Fitting a minibinder to the loops of a YbhB/YbcL family protein

A surface made mostly of loops poses a mixed chemical problem. At this site on a YbhB/YbcL family Raf kinase inhibitor-like protein from Bacillota, greasy phenylalanine, leucine and proline side chains lie close to polar groups and a cluster of positive charge. A binder must cover the first kind without stranding the others away from water. All structures and binding effects described here are computed predictions, not laboratory measurements.

The target sequence is MTRAETITVTSPAFEAGGPIPVQYTGKEEDISPPLHLSDVSDHGVSLVVIMDDASHPLFKNFNHWVMWNIPPGEQIPENITHGATVSTPDGAVQGMGYGQNRYKGPNPPAFMREAHHYIFHVYVLDCMLELAPHSRKKNVLEAMDGHIIQYGSVTGLWSNAYLK

The starting 84-residue minibinder is MILNIYTKGDEIIVEVEINGKILDAIIPREELSEKKIVGKKIVDEDTGEEFEVRIMKHKDYYYAALKDLSDGEPISSRAFKIVE

The binder meets the target mainly through three strands. Its Met56, Tyr61, Tyr63 and Ala65 lie against the target loops bearing Pro57 to Phe59 and Phe111 to Met112, while its Asp68 and Asp71 form salt bridges with target Arg136. Each mutant is made from the running best and compared with it.

Once Ser70→Tyr is adopted, the binder is predicted to hold the target more tightly. Neither side chain makes steady target contact from this loop, so the effect is presumably indirect. Binder Ile37 now touches target Leu58, and binder Arg54 hydrogen-bonds to the Leu58 backbone and rests on Phe59. A salt bridge from binder Lys59 to target Glu114 is among the contacts given up. This mutant becomes the running best.

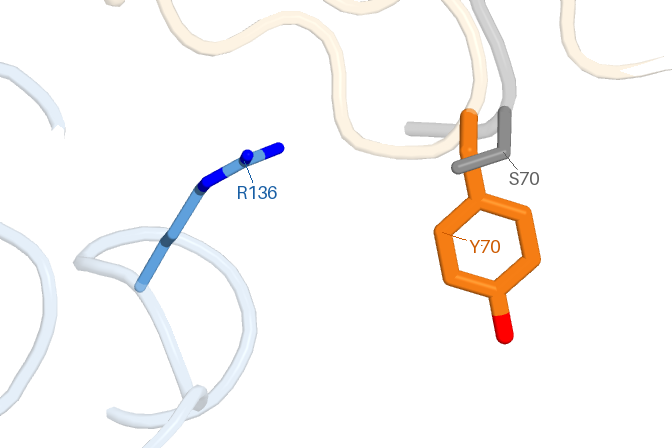
Ser70→Tyr near target Arg136, with the old side chain in gray, the new one in orange and target residues in blue. These views use one predicted model apiece and draw its polar contacts as dashes; the text goes by what most predictions agree on, which may be fewer bonds.

When Glu52→Arg and Ala65→Thr are applied together, binding should weaken. Binder Glu52 only grazes target Phe59, and arginine makes no steady contact. Threonine, like alanine, lies against target Leu58 and Phe59, but brings a hydroxyl to a greasy spot. The newly gained contacts of binder Ile37 and Arg54 disappear. Either change could be responsible, and both are discarded.

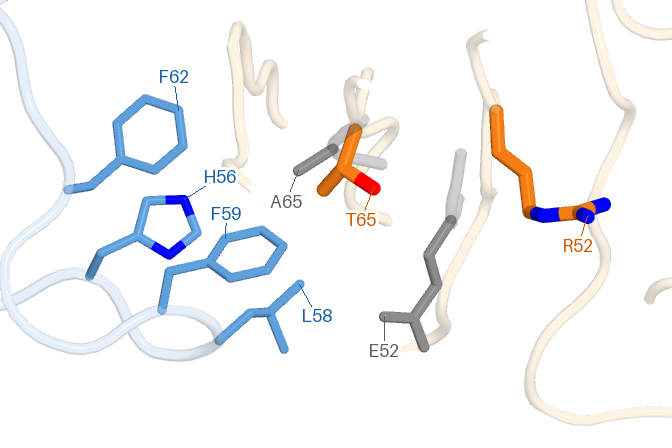
Ala65→Thr and Glu52→Arg, with target His56, Leu58, Phe59 and Phe62.

Swapping in Tyr61→Trp is expected to make a much stronger binder. Both rings sit on target Phe111, and binder Glu52 now also settles against target Phe59. The broader indole of tryptophan probably covers the phenylalanine more fully, a gain in the quality of an existing contact. Trp61 joins the running best.

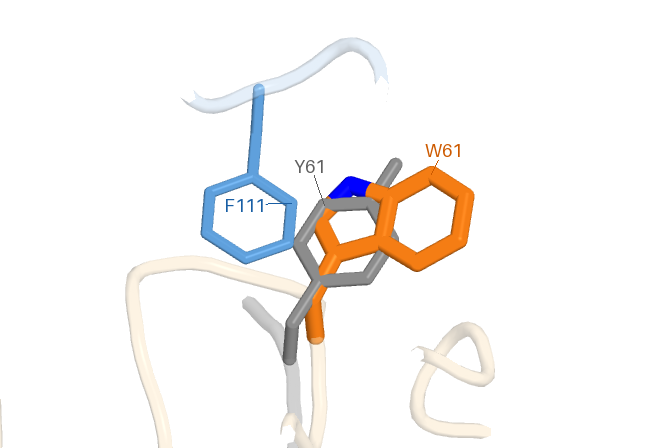
Tyr61→Trp beside target Phe111.

The model estimates that Glu84→Asn leaves binding essentially unchanged. This is the binder's C-terminal residue, and it has no lasting contact with the target with or without its side-chain charge. Glu84 stays.

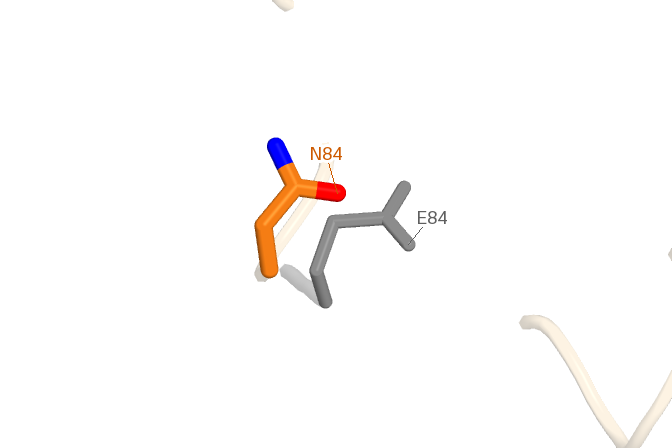
Glu84→Asn, with no target residue close enough to be drawn.

The Tyr63→Arg variant is predicted to bind far worse and is dropped. Binder Tyr63 hydrogen-bonds to target His56 and nestles among His56, Pro57, Leu58, Pro109, Phe111 and Met112, spanning both hydrophobic loops. Arginine keeps only Pro57 and Met112. A flexible, charged chain seems a poor substitute for a flat ring in this largely nonpolar hollow.

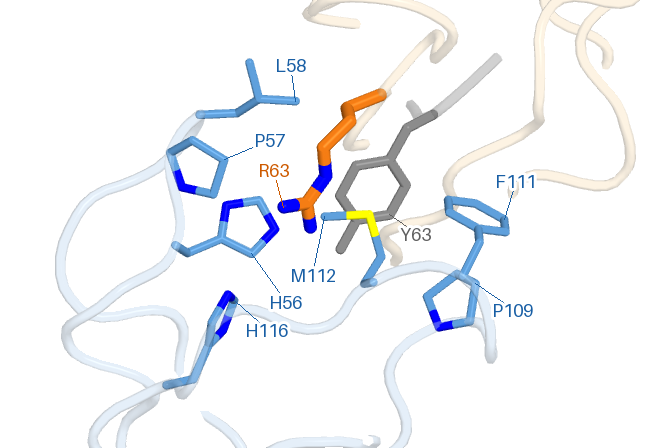
Tyr63→Arg among target His56, Pro57, Leu58, Pro109, Phe111, Met112 and His116.

The sequence containing Trp61→Phe binds much more loosely in the prediction. Phenylalanine still meets target Phe111, but binder His58 loses its own touch on that ring, and binder Arg54 no longer packs against target Leu58. Since tyrosine also falls short of tryptophan, ring size appears to matter beyond simply being aromatic. Trp61 is retained.

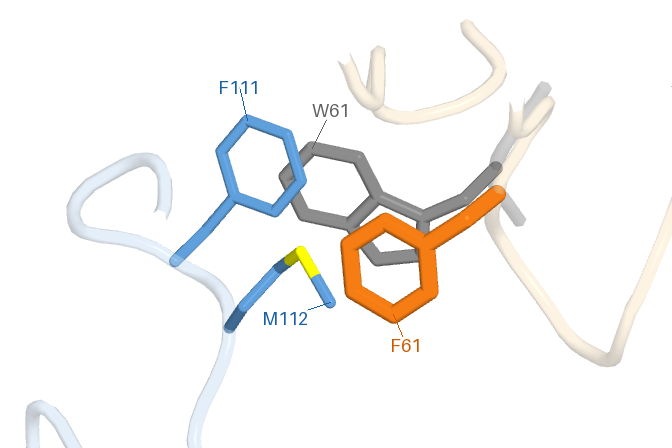
Trp61→Phe with target Phe111 and Met112, the old binder laid onto the new pose.

With Ile75→Val in place, the modelled grip loosens. Binder Ile75 leans on target Arg136, whereas valine, one carbon shorter, only brushes it and the nearby Phe62, Tyr98 and Gly99. The extra reach may help in this setting, and isoleucine is kept.

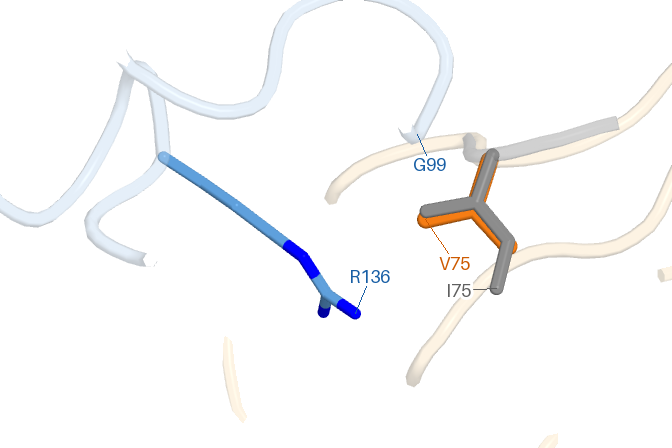
Ile75→Val near target Gly99 and Arg136.

When Met56→Ile and Lys67→Arg are combined, the association is expected to weaken. Each new residue keeps its predecessor's target partner, Leu58 for position 56 and Phe59 for position 67. Elsewhere, binder Glu52 and Pro74 slip off target Phe59, and binder Ile75 leaves target Arg136. The cost cannot be assigned to either change, and the running best stands.

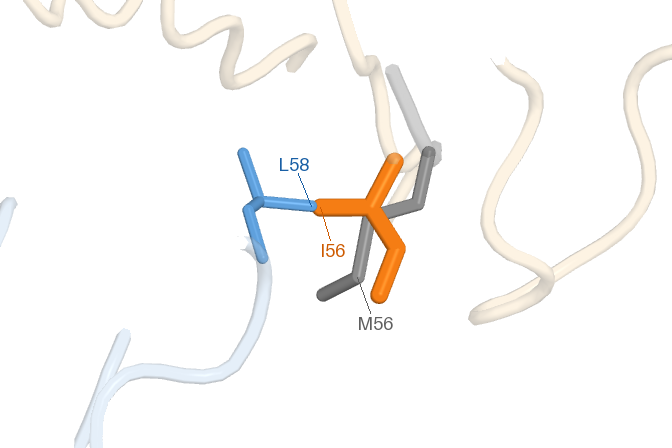
Met56→Ile beside target Leu58.

Swapping in Lys67→Arg with Ser77→Asp should give a stronger binder. Arginine lies on target Phe59 as lysine does. Binder Ser77 hydrogen-bonds to target His56 and uses its backbone to bond to target Tyr98; aspartate bonds to both through its side chain and still touches Phe62. A carboxylate is well suited to accepting such bonds, and a guanidinium to stacking on a ring, but neither change is tested alone. Both pass into the running best.

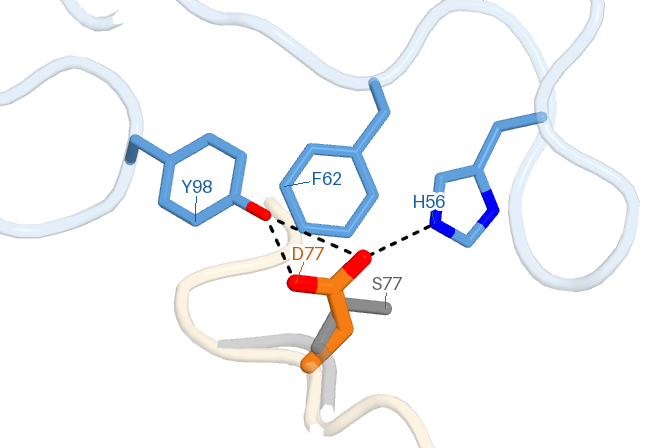
Ser77→Asp with target His56, Phe62 and Tyr98.

By the model's estimate, Glu52→Asp with Tyr63→Arg sharply diminishes binding. Aspartate makes fuller contact with target Phe59 than glutamate does, but arginine touches only target Pro57 and Pro109, abandoning the His56 hydrogen bond and much of the tyrosine's packing. Binder Asp77 also loses its bond to target Tyr98. Because Tyr63→Arg is very costly on its own, it is the likely cause, and the pair is set aside.

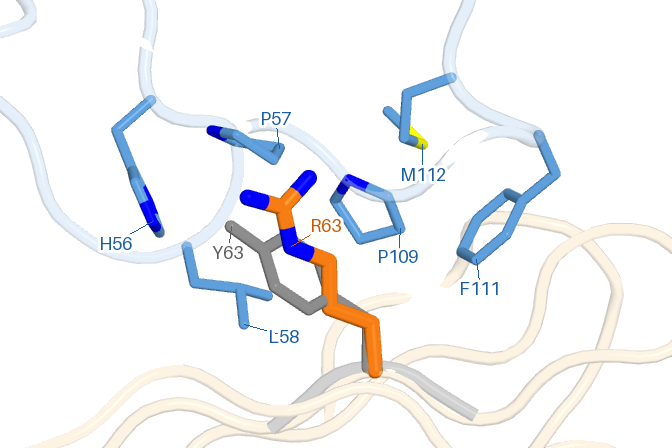
Tyr63→Arg with target His56, Pro57, Leu58, Pro109, Phe111 and Met112.

The Trp61→Val variant is a much poorer binder in the model and is not kept. In the running best, tryptophan reaches target Ala110 as well as Phe111, while valine meets only Phe111. Binder Met56 also comes away from target Pro57 and Leu58. Hydrophobic character without a broad ring appears insufficient here.

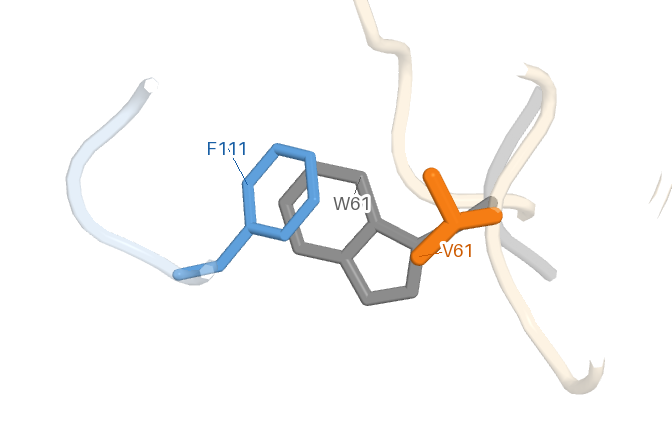
Trp61→Val beside target Phe111, the old binder laid onto the new pose.

The sequence carrying Arg54→Leu and Glu73→Phe is predicted to bind far more loosely. Leucine keeps the contacts with target Leu58 and Phe59, but its side chain cannot donate arginine's hydrogen bond to the Leu58 backbone. Binder Glu73 lies along target Arg136, Lys137 and Lys138 and bonds to the Lys138 backbone; phenylalanine keeps Arg136 but turns toward Met96 and Gly97. Each change removes a polar link, so either or both may be to blame. Neither is carried forward.

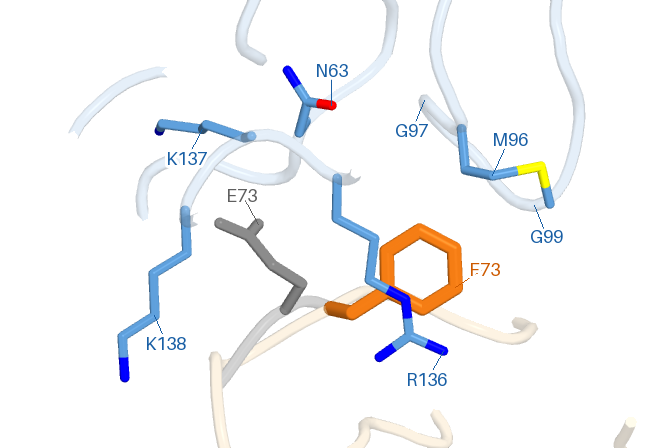
Glu73→Phe near target Met96, Gly97, Arg136, Lys137 and Lys138.

Once Arg67→Gln is introduced, computed binding falls steeply. Glutamine still lies on target Phe59, so the contacts do not explain the loss. One possibility is that a long cationic side chain, whether lysine or arginine, draws on the electron-rich face of the ring in a way a neutral amide cannot. Arg67 stays.

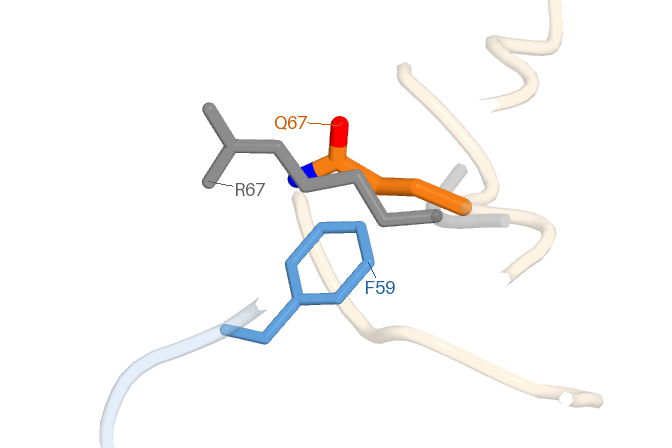
Arg67→Gln beside target Phe59.

When Ile37→Phe and Ile75→Val are applied, binding should persist about unchanged. Phenylalanine takes over the binder's loop contact with target Leu58, and valine again only skims target Arg136 and its neighbors. The earlier penalty for valine is not evident, whether because phenylalanine offsets it or because the running best has since changed. With no gain, both isoleucines remain.

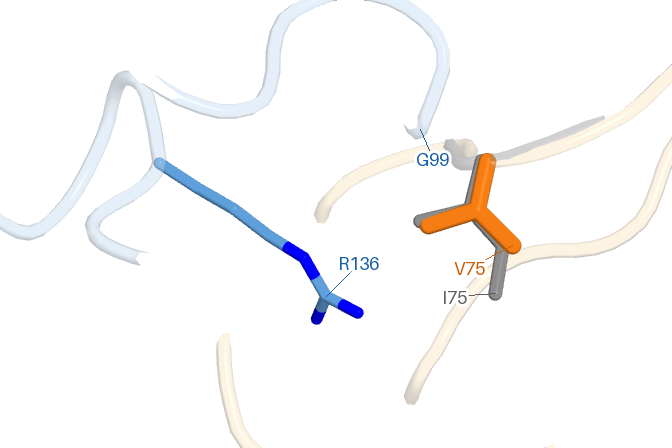
Ile75→Val with target Gly99 and Arg136.

Introducing Leu66→Trp and Arg67→Ile is expected to leave a much weaker binder. Binder Leu66 only just reaches target Phe59, and tryptophan makes no steady contact. Isoleucine still touches Phe59, but the binder shifts on the target, pulling its Ile37 and Arg54 off target Leu58. Losing the charge at position 67 may contribute, though so may the bulky tryptophan. The pair is rejected.

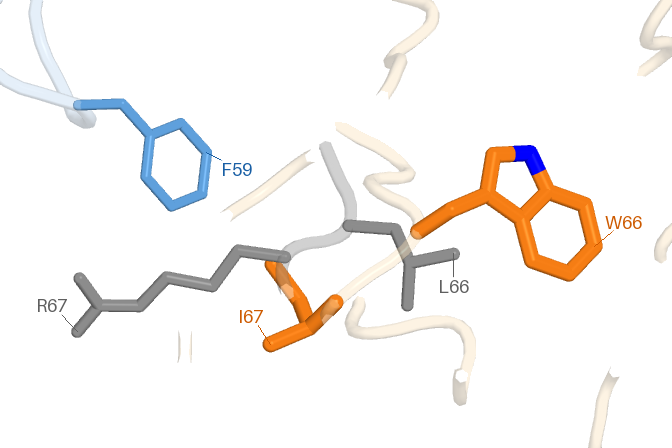
Arg67→Ile and Leu66→Trp near target Phe59.

The model estimates that Arg67→Tyr greatly reduces binding. Tyrosine packs against target Phe59, yet the binder again moves, and its Ile37 and Arg54 lose target Leu58. Amide, aliphatic and aromatic replacements all reach Phe59 and all occur in much poorer designs, which suggests that the long, positive side chain is what counts. The running best keeps arginine.

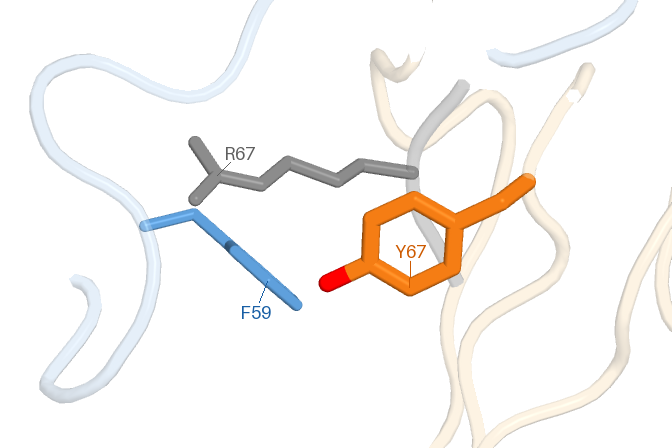
Arg67→Tyr beside target Phe59.

The Glu73→Leu variant is predicted to bind far worse and is discarded. Leucine retains target Arg136 but loses Lys137, Lys138 and the backbone hydrogen bond, while binder Ile75 also parts from Arg136. This single change shows that losing the glutamate is costly by itself. Its carboxylate probably suits this basic patch in a way that neither leucine nor phenylalanine can.

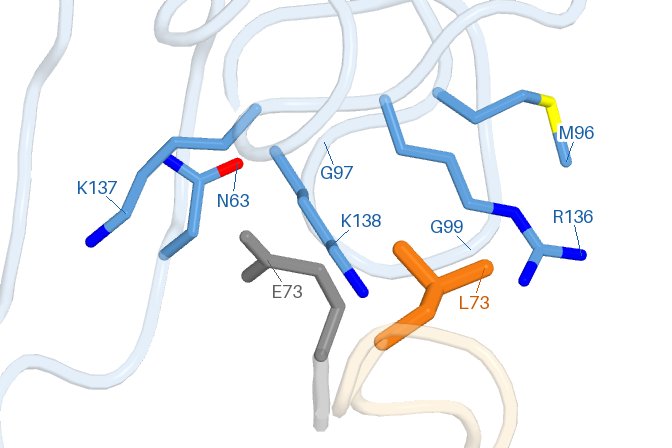
Glu73→Leu near target Met96, Gly97, Arg136, Lys137 and Lys138.

The sequence containing Ile37→Phe alone binds with about the same predicted tightness. Either side chain rests on target Leu58, so the larger ring seems to add little, and Ile37 is retained. This also weakens the idea that phenylalanine offsets Ile75→Val, leaving the preference at position 75 uncertain.

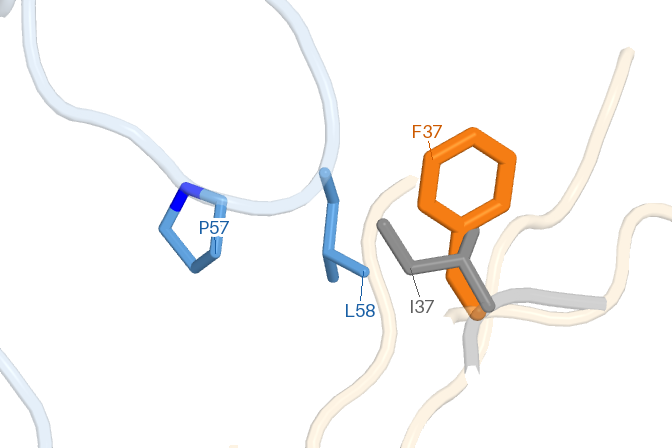
Ile37→Phe with target Pro57 and Leu58.

The best design overall carries Tyr61→Trp, Lys67→Arg, Ser70→Tyr and Ser77→Asp. It is predicted to bind far better than the starting design, and its interface is modelled with confidence.

Its sequence is MILNIYTKGDEIIVEVEINGKILDAIIPREELSEKKIVGKKIVDEDTGEEFEVRIMKHKDWYYAALRDLYDGEPISDRAFKIVE

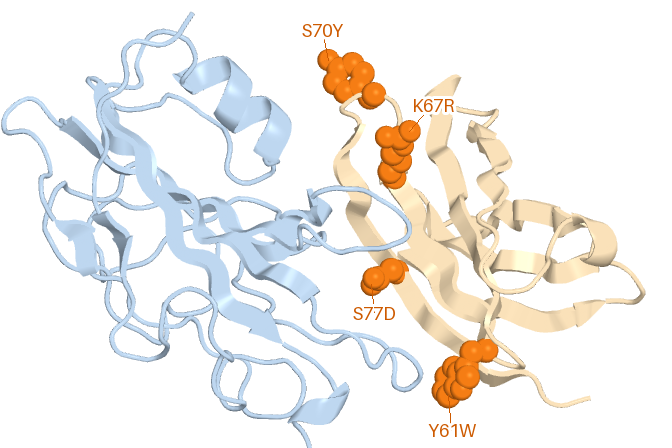
The whole final complex, with the target in pale blue, the binder in pale orange and the side chains that differ from the start as orange spheres.

For this target, the predictions favor a binder with an aromatic core: tryptophan at position 61 over target Ala110 and Phe111, and tyrosine at 63 bridging the hydrophobic loops and bonding to target His56. Around target Leu58 and Phe59, the favored design places nonpolar residues at binder positions 37, 56 and 65, an arginine at 54 that bonds to the target backbone, and a long cationic side chain at 67. It answers the target's basic Arg136 to Lys138 stretch with binder Asp68, Asp71 and Glu73, of which only Glu73 is tested by substitution. Binder Asp77 links target His56 and Tyr98, although its benefit is seen only together with Arg67, and Tyr70 appears to help indirectly. The predictions argue against smaller side chains at 61, arginine at 63, neutral replacements at 67 and hydrophobic ones at 73.